Antibody mutations against an archaeal HTH hxlR-type protein

The target was an HTH hxlR-type domain-containing protein from a Thermoprotei archaeon.

Target sequence: MLRMGRNHIAVLIKLALKGEMLFTEIRRLTQGPYHYTEGILLDLKQWGLIEERRSGRKRVFKLTEKGKEIASFYLRFASQT

Starting antibody Fv, numbered sequentially along each chain: VH: QVQLVQSGAEVKKPGSSVKVSCKASGGTLSNLIISWVRQAPGQGLEWMGWILSFVNVTNYAQKFQGRVIITADESSNTAYMELNSLKSEDTAVYYCAKLSYLGDDSTPLSLGLIMEIWGQGTMVTVSS VL: DIVLTQTPLSLPVSLGDQASISCRSSQSLLDSYGITELHWYLQKPGQSPKLLIYKVSNRLSGVPDRFSGSGSGTDFTLKISRVEAEDLGVYFCSQNLGIKSYTFGAGTKLELK

Predicted structure:
């Protein structure tokens, strides 16, 4: 079973909004030490929900198709009465 | 059903800030996405941003980026919109609204959410 | 940014008339999933906006069937087959890019001649 915390979900939703995000932007979202943010991103990558690419010295992240499905699920859940 | 009740009218001086509240009932704020929209007198509607409080994710309209802060307090079931550095052109009625998914599930990747349930509005007057 | 242009800005009618309100967008509102997020609101004097029609043509529960929405791409129309006194007010079209952004037309005031 996936052990998805609030910050995992927040990253998925922000990526759905922005398309791509830099590591430094994600770290501002998680508001934690470097290793905490890295841990969240490793979980999401291991679960197949995000992918990373390099753009020069920058680390860039985006959702996979599975990641988009999970983000959509949480957004629709949060729109229920 | 969910209902949204907003704080009362405010009169503010230029350069100050205003913080409008939006209290939810009939639902738990952490399960809602609350959007903010304003309407200057005799004018149309302008979207300002929304918050999903469960994960503390906000999304702001570019026009208001840097001046608006949208927050939520789960213990009081209340969302807040704070607008800083007020000018006379910020005189408007400010609304909160709940985003809802409306439609069928045939396209689960379409993320469209619609402002369905609105608060009564809060008049903010900025005068020198 | 997507611009919604409503015509007319003022629509004087007699009760029982048919009314027709146009909303034109600056670019196609058809998304890659075949969904068009174009919605119609009514704002009566002194009230907050109320959703009438979502996704072009779907009436919200409790909205009378004299209201109908149509259109595609960039051109959309709200029709009222027989205007009643309770229908008077300002009509806004609205569009959204998923949850990223929301915009509104300037409004059409439906009023008695």
């Amino acid at each position: 079973m996936l052990r998805m915390g609030r910050n995992h979900i927040a990253v998925l939703i922000k990526l759905a909004l922005k398309g791509e995000m830099l590591f430094t932007e994600i770290r501002r979202l998680t508001q934690g030490p470097y290793h905490y943010t890295e841990g969240i991103l490793l979980d999401l990558k291991q679960w197949g929900l995000i992918e990373e690419r390099r753009s020069g010295r920058k680390r860039v992240f985006k959702l996979t198709e599975k990641g988009k499905e999970i983000a959509s699920f949480y957004l629709r859940f949060a729109s229920q009465t | 059903q969910v209902q949204l009740v907003q704080s009362g009218a405010e009169v503010k001086k230029p350069g100050s800030s205003v913080k409008v509240s939006c209290k939810a009932s009939g639902g738990t704020l952490s399960n809602l996405i609350i959007s903010w929209v304003r309407q200057a007198p005799g004018q149309g509607l302008e979207w300002m941003g929304w918050i999903l409080s469960f994960v503390n994710v906000t999304n702001y309209a570019q026009k208001f980026q840097g001046r608006v802060i949208i927050t939520a307090d789960e213990s009081s079931n209340t969302a807040y919109m704070e607008l800083n550095s007020l000018k006379s052109e910020d005189t408007a009625v400010y609304y909160c609204a709940k985003l809802s998914y409306l439609g069928d599930d045939s396209t689960p990747l379409s993320l469209g959410l619609i402002m369905e349930i609105w608060g009564q509005g809060t008049m903010v007057t900025v005068s020198s | 940014d997507i611009v919604l242009t409503q015509t007319p800005l003022s629509l004087p009618v007699s009760l029982g008339d048919q009314a027709s309100i146009s909303c034109r967008s600056s670019q196609s509102l058809l998304d890659s999933y075949g969904i068009t997020e174009l919605h119609w609101y009514l704002q009566k004097p002194g009230q907050s906006p109320k959703l009438l029609i979502y996704k072009v043509s779907n009436r919200l529960s409790g909205v009378p069937d004299r209201f109908s929405g149509s259109g595609s791409g960039t051109d959309f129309t709200l029709k009222i087959s027989r205007v009643e006194a309770e229908d008077l007010g300002v009509y806004f079209c609205s569009q959204n890019l998923g949850i990223k952004s929301y915009t509104f037309g300037a409004g059409t005031k439906l009023e008695l001649k």

All structures and outcomes here were predicted computationally rather than measured.

Design 1. Heavy-chain Tyr101Phe ranked about level with the starting antibody, which remained the baseline. Removing the hydroxyl from this CDR-H3 residue cost a hydrogen bond to target Arg76, but the ring still lay against that arginine and the backbone still bonded to target Ser79. A new backbone hydrogen bond from heavy-chain Ser110 to target Ser72 may have offset the loss.

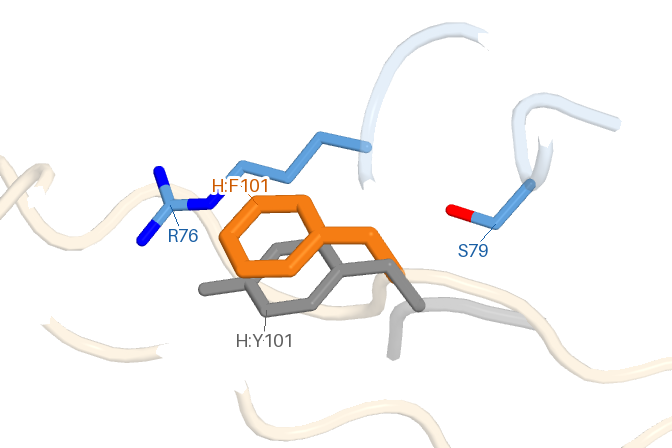
Heavy-chain Tyr101Phe is shown with the old side chain gray, the new one orange, and target Arg76 and Ser79 blue. Here and below, any dashes link polar atoms that lie close in one sampled model; the text counts only contacts that most of the models share.

Design 2. Heavy-chain Phe54Trp + Val57Leu + Leu99Ile ranked far lower than the baseline. In CDR-H2, Phe54 had rested on target Arg6, and Val57 on target Ala10 and Lys14, while CDR-H3 Leu99 had only grazed target Ser79. The variant could not be placed reliably, so crowding by the larger CDR-H2 side chains was only a guess.

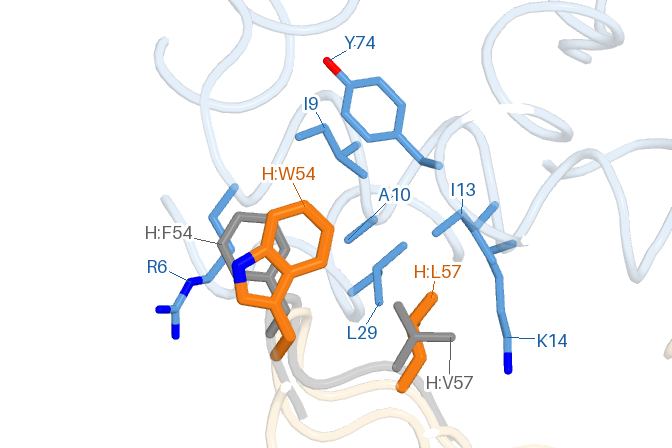
Heavy-chain Phe54Trp and Val57Leu appear with target Arg6, Ala10, Lys14 and nearby residues.

Design 3. Heavy-chain Phe54Asn + Leu109Gly ranked higher and became the baseline. Asn54 kept the backbone hydrogen bond to target Arg6 and traded ring packing for a hydrogen bond to target Tyr74, which heavy-chain Leu52 now also contacted. In CDR-H3, Leu109 had lain against target Lys68 and Glu69, whereas glycine made a backbone hydrogen bond to target Ser72. Both changes replaced hydrophobic contact against charged residues with polar bonding, and either could have helped. Heavy-chain Tyr101 meanwhile lost its hydrogen bond to target Arg76.

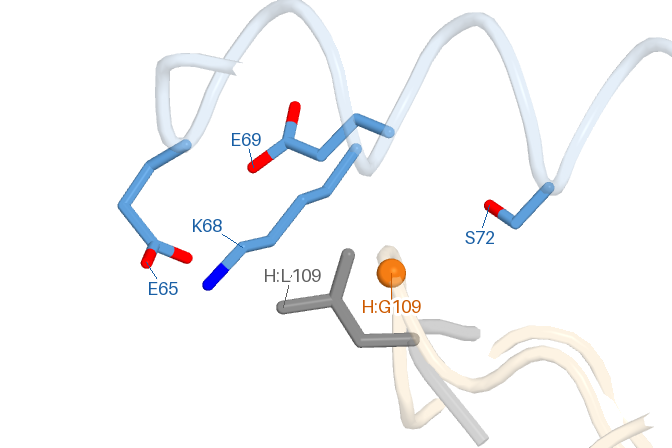
Heavy-chain Leu109Gly is drawn beside target Glu65, Lys68, Glu69 and Ser72.

Design 4. With heavy-chain Asn54Phe + Tyr101Phe + Leu113Gly, the antibody ranked far lower. Restoring Phe54 removed the hydrogen bond to target Tyr74. Phe101 touched target Leu75, Arg76 and Ser79 but lacked the backbone bond to that serine, and glycine at CDR-H3 position 113 gave up leucine's packing against it. A looser fit around target Ser79 was a plausible cause, though no mutation was isolated.

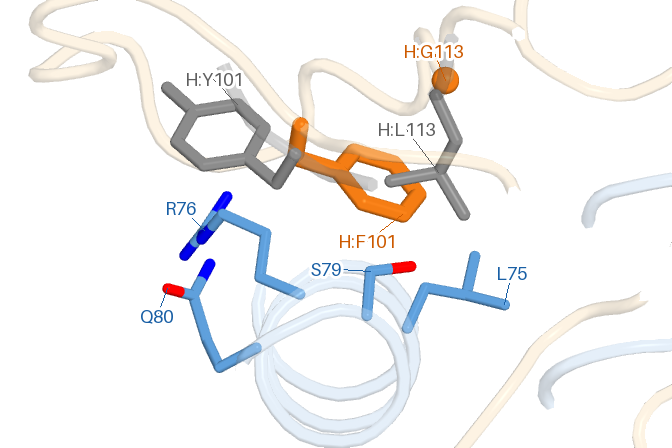
Heavy-chain Tyr101Phe and Leu113Gly are shown with target Leu75, Arg76, Ser79 and Gln80.

Design 5. Heavy-chain Asn59Val alone ranked far lower. The CDR-H2 asparagine had sat against target Leu17, but valine only brushed target Leu17 and Lys14. Despite some new packing elsewhere, heavy-chain Gly109 lost its bond to target Ser72 and heavy-chain Leu113 its packing with target Ser79. Shape seemed to matter more here than pairing one hydrophobic residue with another.

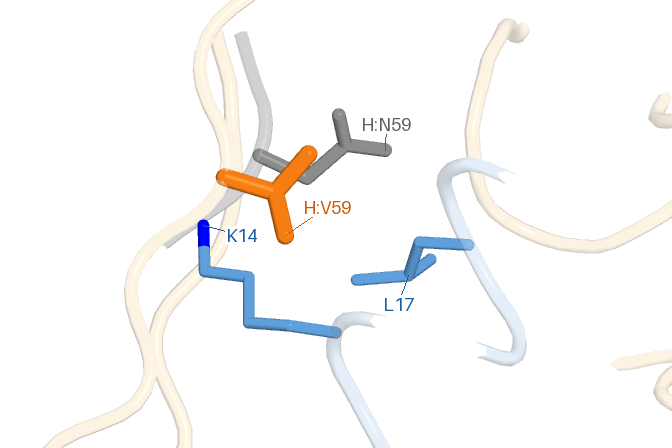
Heavy-chain Asn59Val appears beside target Lys14 and Leu17.

Design 6. Heavy-chain Asn54Leu + Ser100His + Ser110Gln ranked lower. In CDR-H3, His100 gained a hydrogen bond to the backbone of target Ser79, and Gln110 preserved a backbone bond to target Arg76. Leucine's side chain, however, could not hydrogen-bond to target Tyr74, and heavy-chain Leu52 also lost its packing there. Those losses may have outweighed the new bond.

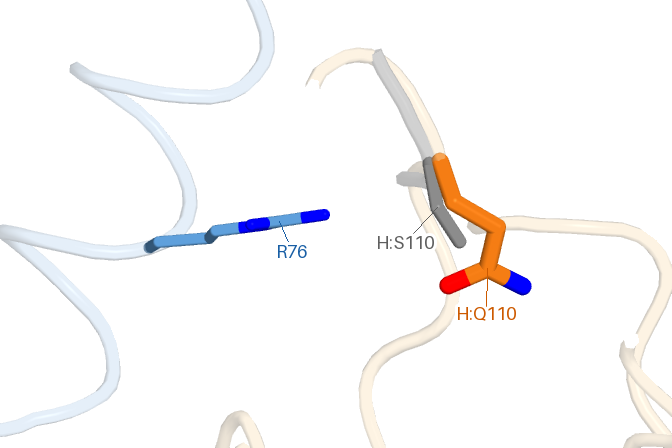
Heavy-chain Ser110Gln is shown with target Arg76.

Design 7. Combining heavy-chain Asn54Trp + Tyr101Trp with light-chain Lys100Leu gave a lower-ranking design. Heavy-chain Trp54 lay against target Ile9 and Tyr74 without asparagine's hydrogen bond to the tyrosine, while heavy-chain Trp101 kept its predecessor's contacts. In CDR-L3, light-chain Leu100 turned a glancing touch on target Leu17 into packing. The added hydrophobic surface apparently did not repay the changes around target Tyr74, where heavy-chain Leu52 again lost contact.

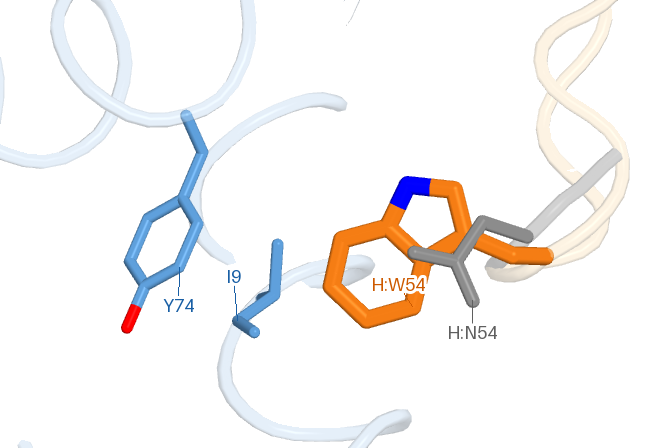
Heavy-chain Asn54Trp is drawn with target Ile9 and Tyr74.

Design 8. Heavy-chain Ile33Ser + Ser100Ile + Leu113Val ranked far lower. Ile33 in CDR-H1 had packed against target Ala78, and Leu113 against target Ser79. Their shorter replacements hardly reached the target, and position 100 remained marginal. The antibody shifted, and heavy-chain Lys98 and Tyr101 lost their hydrogen bonds with target Ser79, suggesting that the surrounding packing had helped align them.

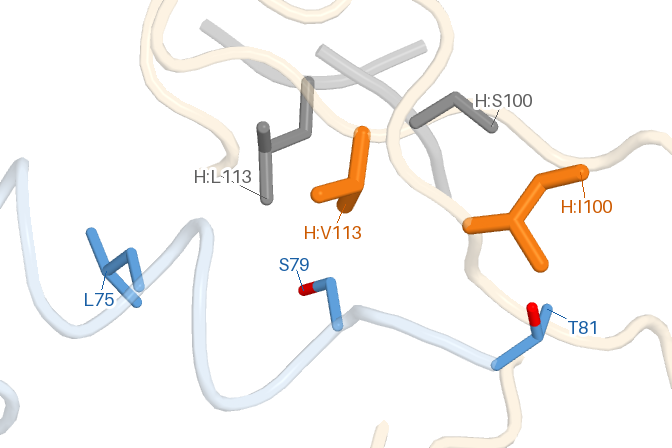
Heavy-chain Leu113Val and Ser100Ile appear with target Leu75, Ser79 and Thr81.

Design 9. Heavy-chain Ser100Thr + Ser110Tyr + light-chain Leu97Asp ranked higher, and all three were carried forward. Heavy-chain Thr100 lost serine's faint contact with target Ser79, and light-chain position 97 in CDR-L3 had no stable contact before or after. Heavy-chain Tyr110 merely grazed target Ser72, and the backbone bonds from heavy-chain positions 107 and 110 to target Arg76 disappeared. These contacts did not explain the gain. An indirect effect on the loop was possible, since heavy-chain Leu111 gained packing against target Leu75 and Arg76.

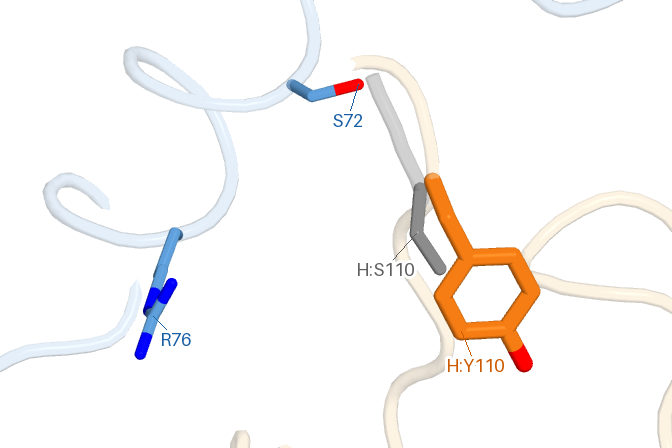
Heavy-chain Ser110Tyr is shown beside target Ser72 and Arg76.

Design 10. Heavy-chain Leu32Ile + Asn59Leu + Leu111Phe ranked lower than the new baseline. Position 32 in CDR-H1 stayed peripheral. Phe111 kept target Ser72 and Leu75 as partners but exchanged target Arg76 for Ala16. Leu59, like valine earlier, scarcely met target Leu17, which made it a likely contributor. Regaining the backbone bonds to target Arg76 was not enough.

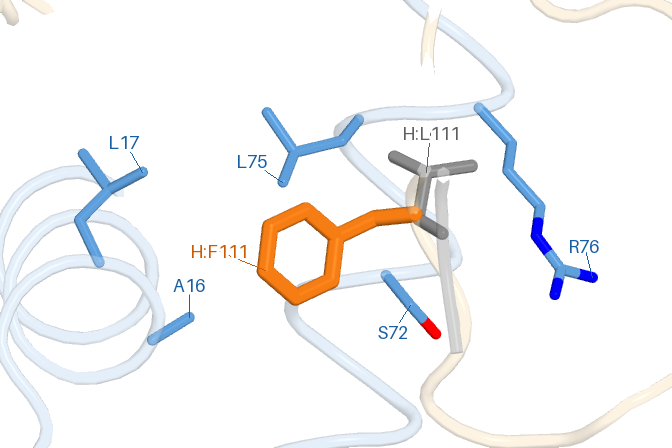
Heavy-chain Leu111Phe appears among target Ala16, Leu17, Ser72, Leu75 and Arg76.

Design 11. The single mutation heavy-chain Ile33His ranked higher and set the next baseline. Isoleucine by then only skimmed target Leu75, whereas histidine hydrogen-bonded to target Ser79. Its ring nitrogens can donate or accept a hydrogen bond, which probably suited the serine hydroxyl. Heavy-chain Lys98 lost its bond to that serine's backbone, but heavy-chain framework Glu74 gained a salt bridge with target Arg6, and light-chain Ile99 regained packing against target Leu75.

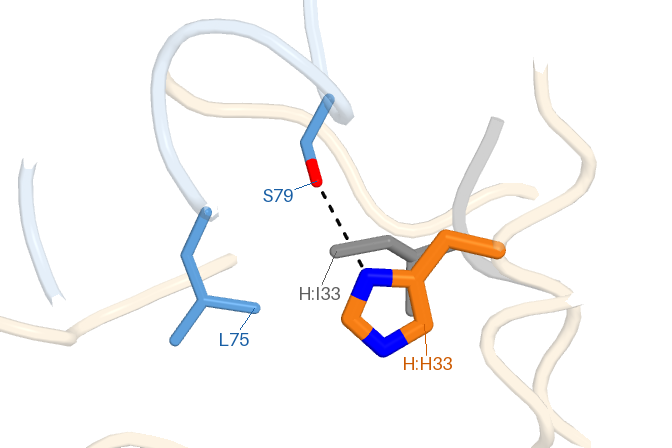
Heavy-chain Ile33His is drawn with target Leu75 and Ser79.

Design 12. Heavy-chain Val57Leu ranked lower. Valine had fitted against target Ala10 and Lys14, while the longer leucine met target Ile13 instead. Although new packing appeared elsewhere, heavy-chain Thr58 lost its backbone bond to target Lys14, and heavy-chain Asn59 its packing with target Leu17. The extra carbon may have nudged this stretch of CDR-H2 out of place.

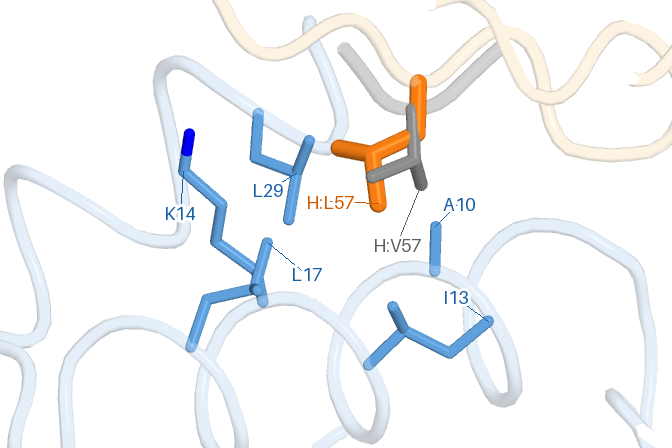
Heavy-chain Val57Leu is shown with target Ala10, Ile13, Lys14 and Leu17.

Design 13. For heavy-chain Val55Ile + Thr100Phe + Tyr110Phe, the rank was lower. Ile55 in CDR-H2 kept valine's contacts with target Arg6, Ile9 and Ala10 and added target Ile13 and Tyr74. Phe100 gained packing against target Gln80 and Thr81, while position 110 stayed marginal. The salt bridge from heavy-chain Glu74 to target Arg6 disappeared, perhaps costing more than the extra packing supplied.

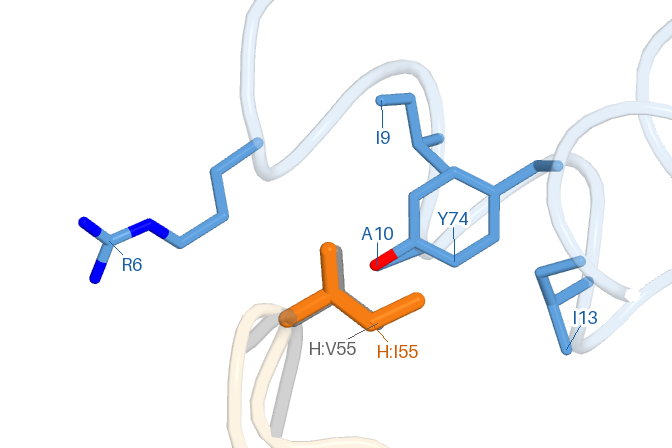
Heavy-chain Val55Ile appears with target Arg6, Ile9, Ala10, Ile13 and Tyr74.

Design 14. Heavy-chain Tyr101Phe, repeated on the current baseline, ranked far lower. Tyrosine had lain against target Arg76 and shared a backbone-to-backbone hydrogen bond with target Ser79, but the variant yielded no trustworthy arrangement. Neither contact required the hydroxyl, so they left the drop unexplained. The same mutation had been neutral in design 1, showing that its effect depended on the surrounding sequence.

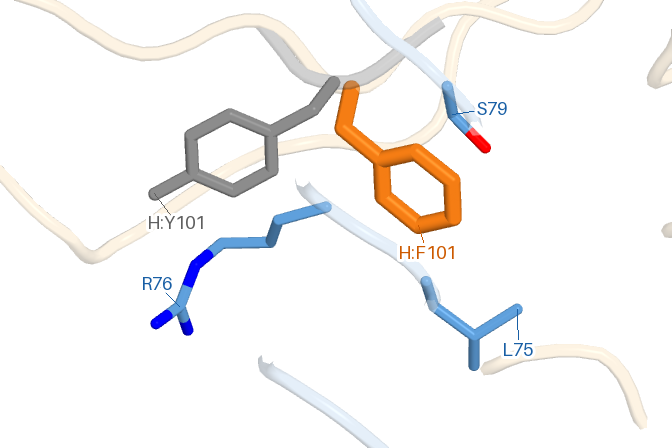
Heavy-chain Tyr101Phe is overlaid on the baseline's pose beside target Leu75, Arg76 and Ser79.

Design 15. Heavy-chain Thr100Asp + Ser106Arg ranked about the same and was not kept. Asp100 remained at the edge of the interface, and Arg106 in CDR-H3 lost serine's hydrogen bond to target Arg76. Heavy-chain His33 and Tyr101 also lost their bonds to target Ser79. New packing by those two residues and heavy-chain Leu111 may have compensated.

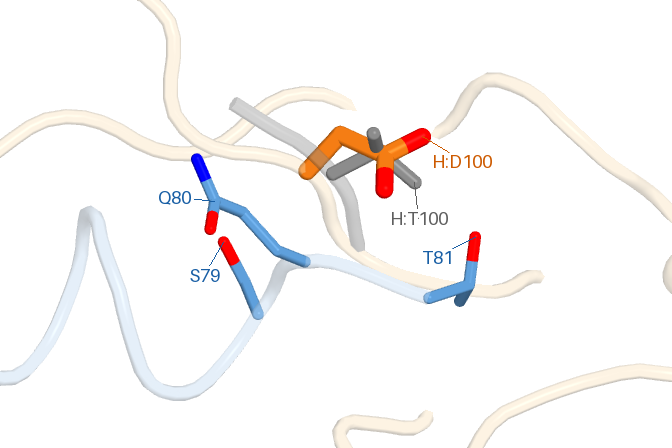
Heavy-chain Thr100Asp is shown with target Ser79, Gln80 and Thr81.

Design 11 was the best overall, ranking far higher than the start with a confidently predicted interface. It carried heavy-chain Ile33His + Phe54Asn + Ser100Thr + Leu109Gly + Ser110Tyr and light-chain Leu97Asp.

Final sequence: VH: QVQLVQSGAEVKKPGSSVKVSCKASGGTLSNLHISWVRQAPGQGLEWMGWILSNVNVTNYAQKFQGRVIITADESSNTAYMELNSLKSEDTAVYYCAKLTYLGDDSTPGYLGLIMEIWGQGTMVTVSS VL: DIVLTQTPLSLPVSLGDQASISCRSSQSLLDSYGITELHWYLQKPGQSPKLLIYKVSNRLSGVPDRFSGSGSGTDFTLKISRVEAEDLGVYFCSQNDGIKSYTFGAGTKLELK

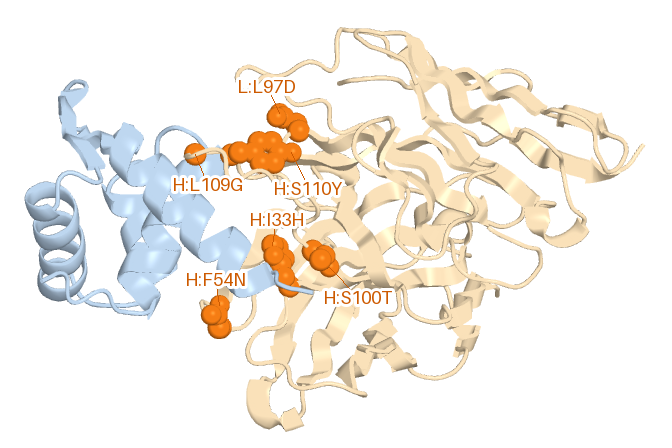
The final complex shows the target in pale blue and the antibody in pale orange, with side chains changed from the start as orange spheres.

Along the target's helical stretch from Arg6 to Leu17, the predictions favored compact CDR-H2 side chains: heavy-chain Asn54, Val55 and Val57, with the clearest evidence at position 57. Acidic heavy-chain Glu74 paired with target Arg6. Target Leu17 was covered by heavy-chain Trp50 and Asn59 together with light-chain Ile99 and Lys100.

From target Ser72 to Ser79, the predictions favored hydrogen bonds supported by packing. On the heavy chain, that meant a polar histidine at 33, tyrosine at 101, leucines at 111 and 113, and a loop from Ser106 to Gly109 bonding to target Ser72 and Arg76, largely through its backbone.

The predictions argued against leucine at heavy-chain 57, branched hydrophobic residues at heavy-chain 59, and removing the heavy-chain Tyr101 hydroxyl from the final sequence. Large hydrophobic residues at heavy-chain 54 and shorter ones at heavy-chain 113 also ranked lower, though only tested alongside other mutations. Extra contacts alone did not reliably improve predicted binding.